Side-chain variation in an antibody Fv designed against HPQ03_16430

The target is the putative regulatory protein HPQ03_16430: MEQNLLSIGFGSTVVADRVVAIVSPNSAPMKRLKDEAKKDKRLIDATHGRRTRAIIIMDSNHIVLSAIQAETVSQRYSTL

The starting Fv, numbered sequentially along each chain, is: VH: QVQLQESGPGLVKPSQTLSLTCSFSGFPFSSPGMAVGWIRQPSGKGLEWLAYISSKDEKLYNPSLKSRLTISKDTSKNQVSLKITSVTAADTAVYFCARIRIKRAGYWGQGTLVTVSS VL: DIQMTQSTSSLSASVGDRVTITCRASQRIFYRVAWYQQKPGKAVKLLIYYSFVLQSGVPSRFSGSGSGTDYTLTISSLQQEDFATYFCQQSNSFPWTFGQGTKLEIK

Predicted complex (target, then binder):
């Protein structure tokens, strides 16, 4: 089965077919979402210590943090 | 632009097989997370997902109708078809097809009415 | 199957009102809620997905919120064109089920 991978920075990828949403980290709903995912151990930090610039929501309920801007991640997704 | 159009028989007699076709355009069916599926709505009532099929031939059926449903695709014609066997009056509804991307139906056809009547 | 309950089947409001429509799931659905608008003679329109993400082209007066089992659609200032029936839908597990719908009537 062929799978498309979405680059999210620093050599990290996610399976594009499993992406639910790509959003900016700067809203109150996103802060709550991150806190809940952390509590439930569903938070994956792929920022390598850099500032979070995008939140990638996976169909497994995992929340993946990227230091690549949400617009850039979305553009990469659109080109797959 | 994304377009979907349903076609169906309009009137079907009880116990017969209802065949529906969704013709679509404006999107590459092979895109990640892409699928086409069927929803129905009896008059004045709620919506009910029936089935969907992905470009990778992954199929899901509503368990309440699973034994009566068959979904298939013809990629060369940009069509997805649904068959419902042994129809009754309870199958009278408007039938919609929709493009599904990652479990959400962003684009719907206008619907086609199917009446099951003697 | 996950049941989605919209406790209000019909709701009347005036232009300019703030309107809230609620939806309750029979189990936790992890923000996997979409809101749809249905008008007679028109294709169904997706408004909100993942509980709070606005679909492209949808006016900003529409917003969504909620978590766990309780979710809401809010129209911050009701317009004439918002007369429609609104459905929530869960996408946590197939079959993806809808609420019964809430018909919004403008006084």
């Amino acid at each position: 089965m062929e799978q498309n991978l979405l680059s999210i920075g620093f050599g990290s990828t996610v399976v594009a077919d499993r992406v639910v949403a790509i959003v900016s980290p700067n809203s109150a709903p996103m802060k709550r979402l991150k806190d809940e995912a952390k509590k439930d151990k569903r938070l994956i930090d792929a920022t390598h210590g850099r500032r979070t610039r995008a939140i990638i929501i996976m169909d497994s309920n995992h929340i993946v943090l990227s230091a690549i801007q949400a617009e850039t991640v979305s553009q990469r997704y659109s080109t797959l | 632009q994304v377009q979907l159009q349903e076609s169906g028989p309009g009137l079907v007699k009880p116990s017969q097989t209802l065949s529906l076709t969704c013709s679509f355009s404006g999107f590459p069916f092979s895109s990640p997370g892409m699928a086409v599926g069927w929803i129905r709505q009896p008059s004045g009532k709620g919506l009910e997902w029936l089935a969907y099929i992905s470009s990778k031939d992954e199929k899901l059926y509503n368990p309440s109708l699973k034994s009566r449903l068959t979904i298939s695709k013809d990629t060369s014609k940009n069509q997805v078809s649904l068959k419902i066997t042994s129809v009754t009056a309870a199958d009278t509804a408007v039938y919609f097809c929709a493009r599904i991307r990652i479990k959400r139906a962003g684009y719907w056809g206008q619907g086609t009415l199917v009446t099951v009547s003697s | 199957d996950i049941q989605m309950t919209q406790s209000t089947s019909s709701l009347s409001a005036s232009v300019g009102d703030r309107v809230t429509i609620t939806c309750r799931a029979s189990q936790r659905i992890f923000y996997r809620v979409a809101w749809y608008q249905q008008k007679p003679g028109k294709a169904v329109k997706l408004l909100i997905y993942y509980s709070f993400v606005l679909q492209s082209g949808v006016p900003s007066r529409f917003s969504g919120s909620g978590s766990g089992t309780d979710y809401t659609l809010t129209i911050s200032s009701l317009q004439q064109e918002d007369f429609a029936t609104y459905f929530c839908q869960q996408s946590n597990s197939f079959p993806w089920t809808f609420g019964q719908g809430t018909k919004l009537e403008i006084k």

All structures and binding outcomes here are computed predictions, untested by experiment.

The first variant carries VL Phe52→Arg in CDR-L2, where the ring rests on the target's helical Pro29 and Met30. It is predicted to bind far less strongly than the starting Fv, which remains the working design. No reliable pose emerges, but a charged side chain probably suits this nonpolar patch poorly.

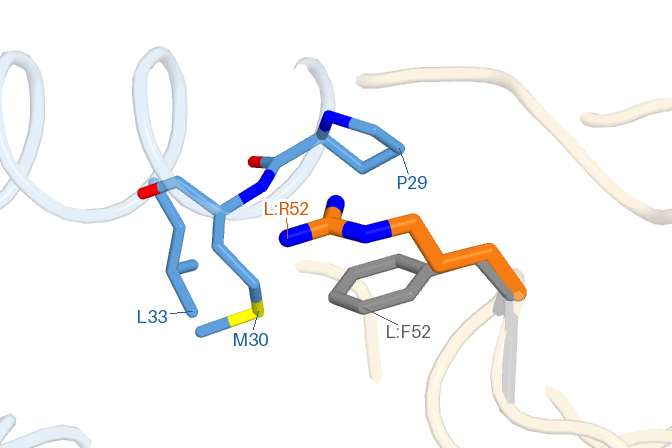
VL Phe52→Arg is overlaid on the earlier pose, with the old side chain gray, the new one orange, and target Pro29, Met30 and Leu33 blue. Dashes in these pictures mark polar contacts in a single prediction; the discussion ignores those that don't recur across predictions.

VH Lys56→Asn, in CDR-H2, replaces a lysine that touches target Met1, hydrogen-bonds to the Glu2 backbone and forms a salt bridge with Asp17. Predicted binding is essentially unchanged, and the edit is not kept. Asparagine makes no lasting contact, suggesting that these interactions contribute little net strength.

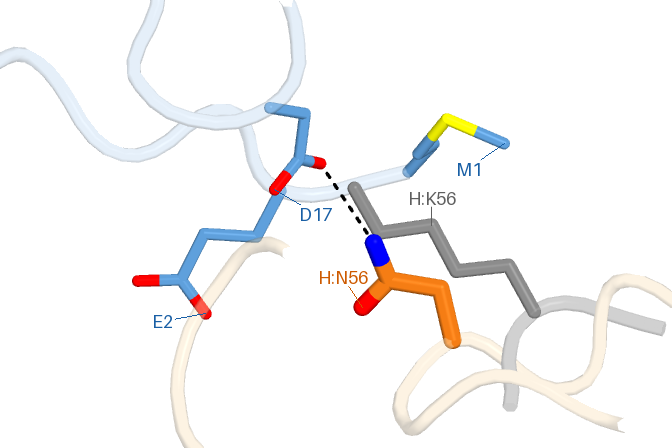
VH Lys56→Asn is shown with target Met1, Glu2 and Asp17.

VL Tyr50→Leu alters a CDR-L2 residue lying against target Val20, Leu33 and Ile57. With leucine in place, affinity is expected to be lower. The complex cannot be modelled with confidence, though hydrophobicity alone seems an inadequate substitute for the broad tyrosine ring.

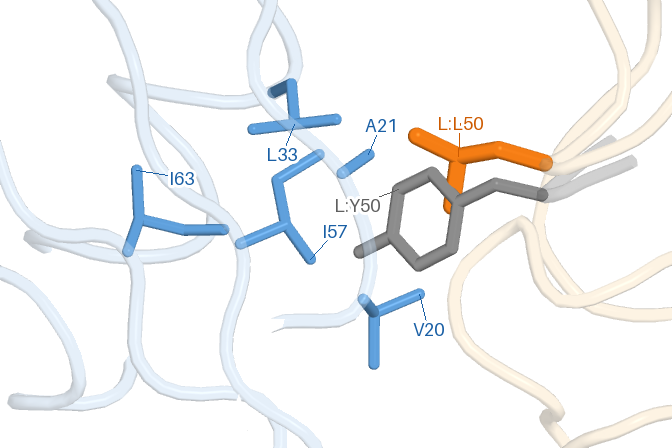
VL Tyr50→Leu is shown with target Val20, Leu33 and Ile57.

VH Arg101→Ile, in CDR-H3, removes an arginine that leans on target Tyr77. The modelled binder grips about as firmly as the working design, and arginine stays. Isoleucine loses that contact, while VL Tyr50 gains one with target Ala21, perhaps compensating.

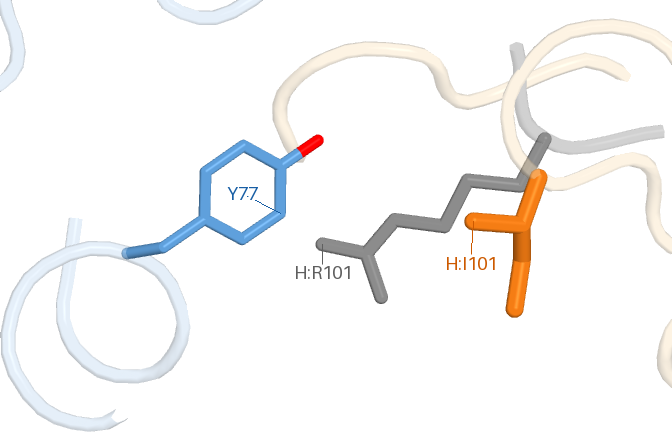
VH Arg101→Ile is shown with target Tyr77.

VL Phe30→Tyr adds a hydroxyl to a CDR-L1 ring touching target Asn61. Computed target engagement is comparable, and phenylalanine is retained. Tyrosine makes the same contact, so its hydroxyl apparently adds little.

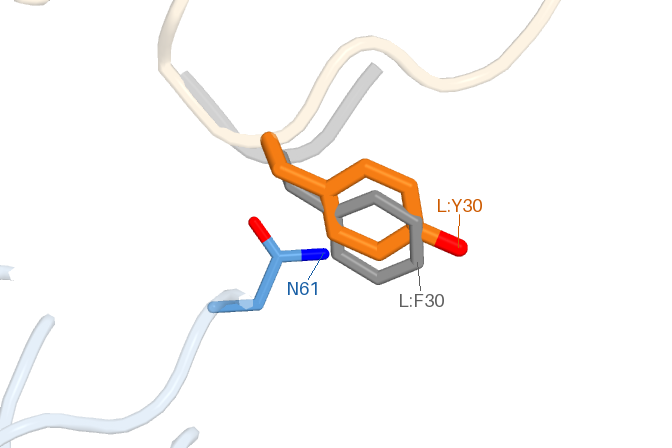
VL Phe30→Tyr is shown with target Asn61.

VL Tyr49→Phe takes the hydroxyl from a framework residue that grazes target Val20 and Ala21. This variant is predicted to bind about as strongly as the working design and is set aside. The same faint contacts persist, implying that the hydroxyl is dispensable.

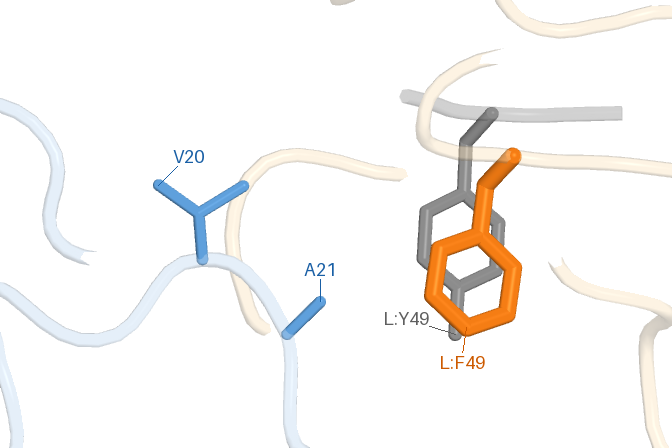
VL Tyr49→Phe is shown with target Val20 and Ala21.

VL Val53→Leu lengthens a CDR-L2 side chain resting on Val23, in a target strand. Predicted binding improves, and this variant becomes the working design. Leucine only brushes target Ala21, Val23 and Ile57, but VH Arg101 gains hydrogen bonds to target Tyr77 and the Val19 backbone, and VH Pro32 also meets that tyrosine. Although some other contacts lapse, the benefit may come from this resettling of the interface.

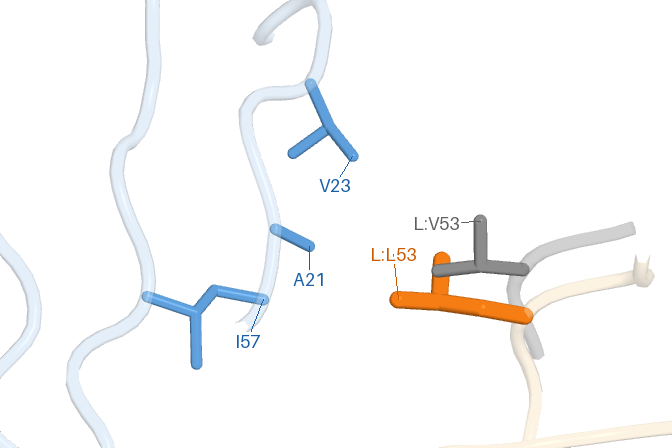
VL Val53→Leu is shown with target Ala21, Val23 and Ile57.

VL Tyr31→Arg, in CDR-L1, replaces a tyrosine that touches Leu33 and hydrogen-bonds to Glu36 on a target helix. Once arginine is present, expected affinity is about the same, and tyrosine stays. Arginine forms a salt bridge with Glu36, as VH Lys103 does with target Asp59, which may offset the lost packing.

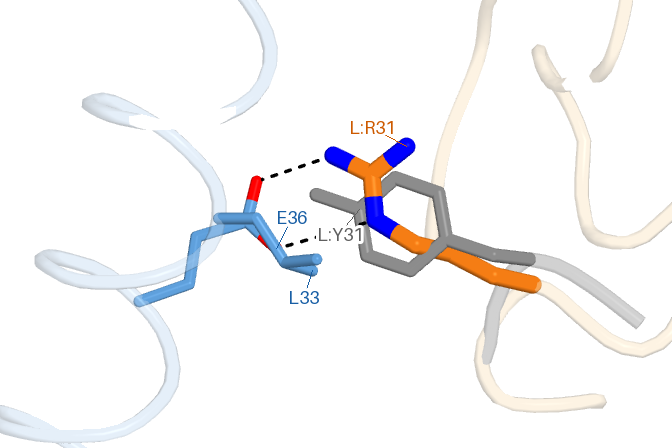
VL Tyr31→Arg is shown with target Leu33 and Glu36.

VH Arg101→Ile is next made alongside VL Leu53, where the arginine lies against target Tyr77 and hydrogen-bonds to it and to the Val19 backbone. The modelled binder grips less firmly than the working design. Isoleucine again holds no contact, and the formerly neutral edit is probably costly because there are now hydrogen bonds to lose.

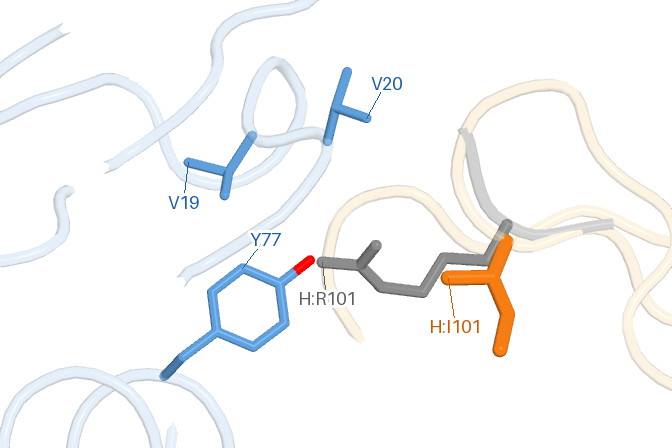
VH Arg101→Ile is shown with target Val19, Val20 and Tyr77.

VL Tyr50→Asp replaces a ring that now contacts target Leu33 and Ile57 and hydrogen-bonds to Asn61. Computed engagement is greatly reduced, and no dependable pose results. Aspartate likely both removes the ring's packing and brings a charge to a hydrophobic surface, whereas leucine at least remains nonpolar.

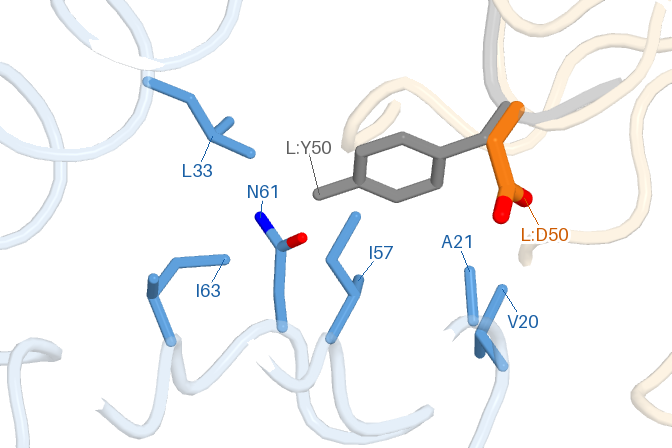
VL Tyr50→Asp is overlaid on the earlier pose, beside target Leu33, Ile57 and Asn61.

VH Glu58→Lys reverses the charge of a CDR-H2 residue with no persistent target contact. The variant is predicted to bind less strongly than the working design. The lysine also stays clear, but CDR-H3 gains contacts while VH Pro32 loses some and VH Lys56 loses its salt bridge to target Asp17. An indirect electrostatic effect is plausible, although the contacts do not establish one.

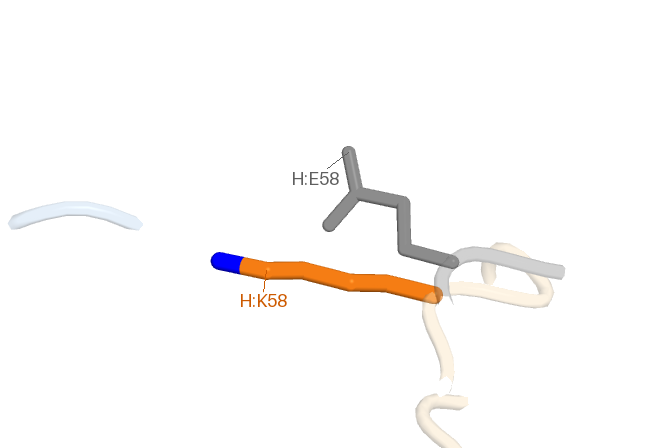
VH Glu58→Lys is shown, with no target residue near enough to draw.

VL Tyr49→Val puts a small, branched residue in place of the framework ring skimming target Val20 and Ala21. Predicted binding deteriorates. Valine loses those contacts, and VH Pro32 parts from target Ala16 and Tyr77. Since phenylalanine is tolerated, aromatic bulk here may help position the binding loops.

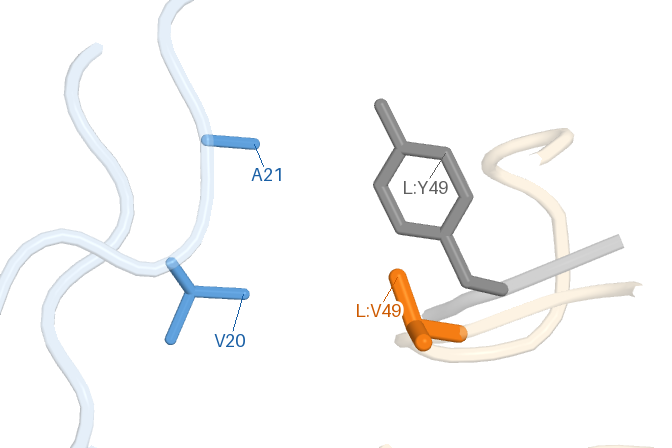
VL Tyr49→Val is shown with target Val20 and Ala21.

VH Ile102→Lys changes a CDR-H3 residue nestled against target Arg18, Val19 and Val20. With lysine in the sequence, expected affinity is roughly unchanged, and isoleucine stays. Lysine still touches both valines and hydrogen-bonds to target Tyr77 and the Val19 backbone. However, the pose shifts and VH Pro32 leaves target Ala16 and Tyr77, so gains and losses may cancel.

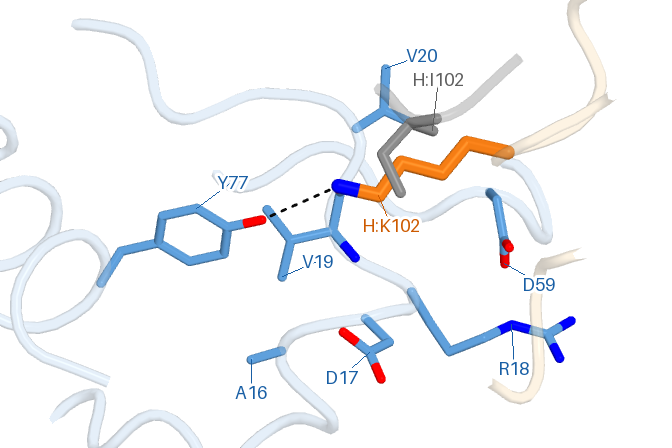
VH Ile102→Lys is shown with target Arg18, Val19, Val20 and Tyr77.

VH Arg101→His substitutes a compact polar ring for the arginine bonded to target Tyr77 and the Val19 backbone. The modelled binder grips far more firmly and becomes the working design. Histidine only grazes Tyr77, which cannot explain so large a gain. Elsewhere, VH Glu58 forms a salt bridge with target Arg18, VH Lys56 hydrogen-bonds to target Asn4 and VH Ile102 reaches target Tyr77, while a few other contacts disappear. Histidine may let the loops settle more favorably while, unlike isoleucine, keeping a polar group beside the tyrosine.

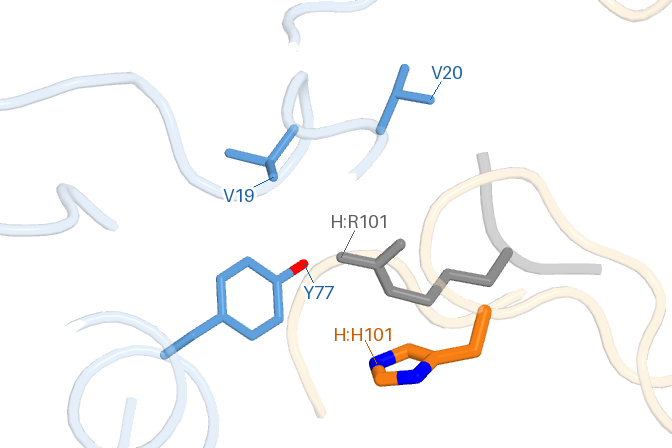
VH Arg101→His is shown with target Val19, Val20 and Tyr77.

VH Ile102→Met replaces the isoleucine now touching target Val19, Val20 and Tyr77. Computed engagement improves, and the edit is carried forward. Methionine keeps these contacts and adds the target's strand residues Ala21 and Ile22, probably because it offers length and flexibility without lysine's charge.

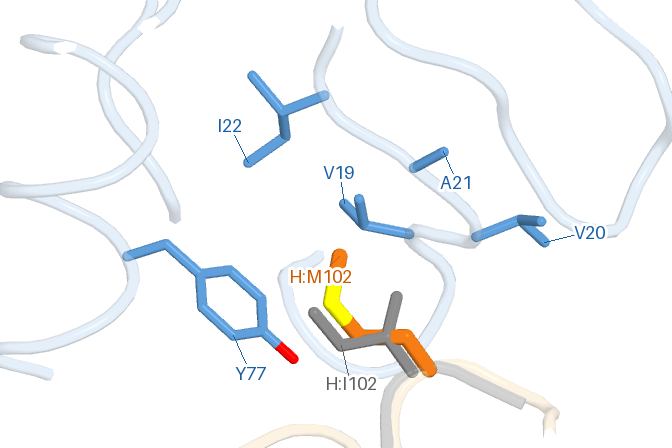
VH Ile102→Met is shown with target Val19, Val20, Ala21, Ile22 and Tyr77.

The best design combines VL Val53→Leu, VH Arg101→His and VH Ile102→Met, has a confidently modelled interface, and is predicted to bind far better than the starting Fv: VH: QVQLQESGPGLVKPSQTLSLTCSFSGFPFSSPGMAVGWIRQPSGKGLEWLAYISSKDEKLYNPSLKSRLTISKDTSKNQVSLKITSVTAADTAVYFCARIHMKRAGYWGQGTLVTVSS VL: DIQMTQSTSSLSASVGDRVTITCRASQRIFYRVAWYQQKPGKAVKLLIYYSFLLQSGVPSRFSGSGSGTDYTLTISSLQQEDFATYFCQQSNSFPWTFGQGTKLEIK

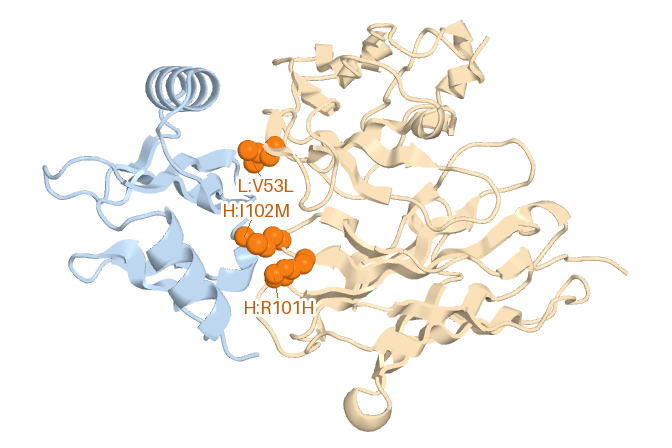
The final complex shows the target in pale blue and the binder in pale orange, with the edited side chains as orange spheres.

The predictions favor a binder that covers the target's nonpolar surface with VL Tyr50 against Leu33 and Ile57, VL Phe52 against Pro29 and Met30, and VL Leu53 against Val23, supported by an aromatic residue at VL 49. In CDR-H3 they favor a compact polar residue, VH His101, which hydrogen-bonds to target Tyr77 in the final model, and a long uncharged one, VH Met102, lying along target Val19 to Ile22. An acidic VH 58 is preferred, opposite target Arg18, whereas VH 56, VL 30 and VL 31 tolerate the substitutions tried. They argue against exchanging the rings at VL 49, 50 and 52 for smaller or charged side chains, against lysine at VH 58, and against isoleucine at VH 101 once VL Leu53 is present.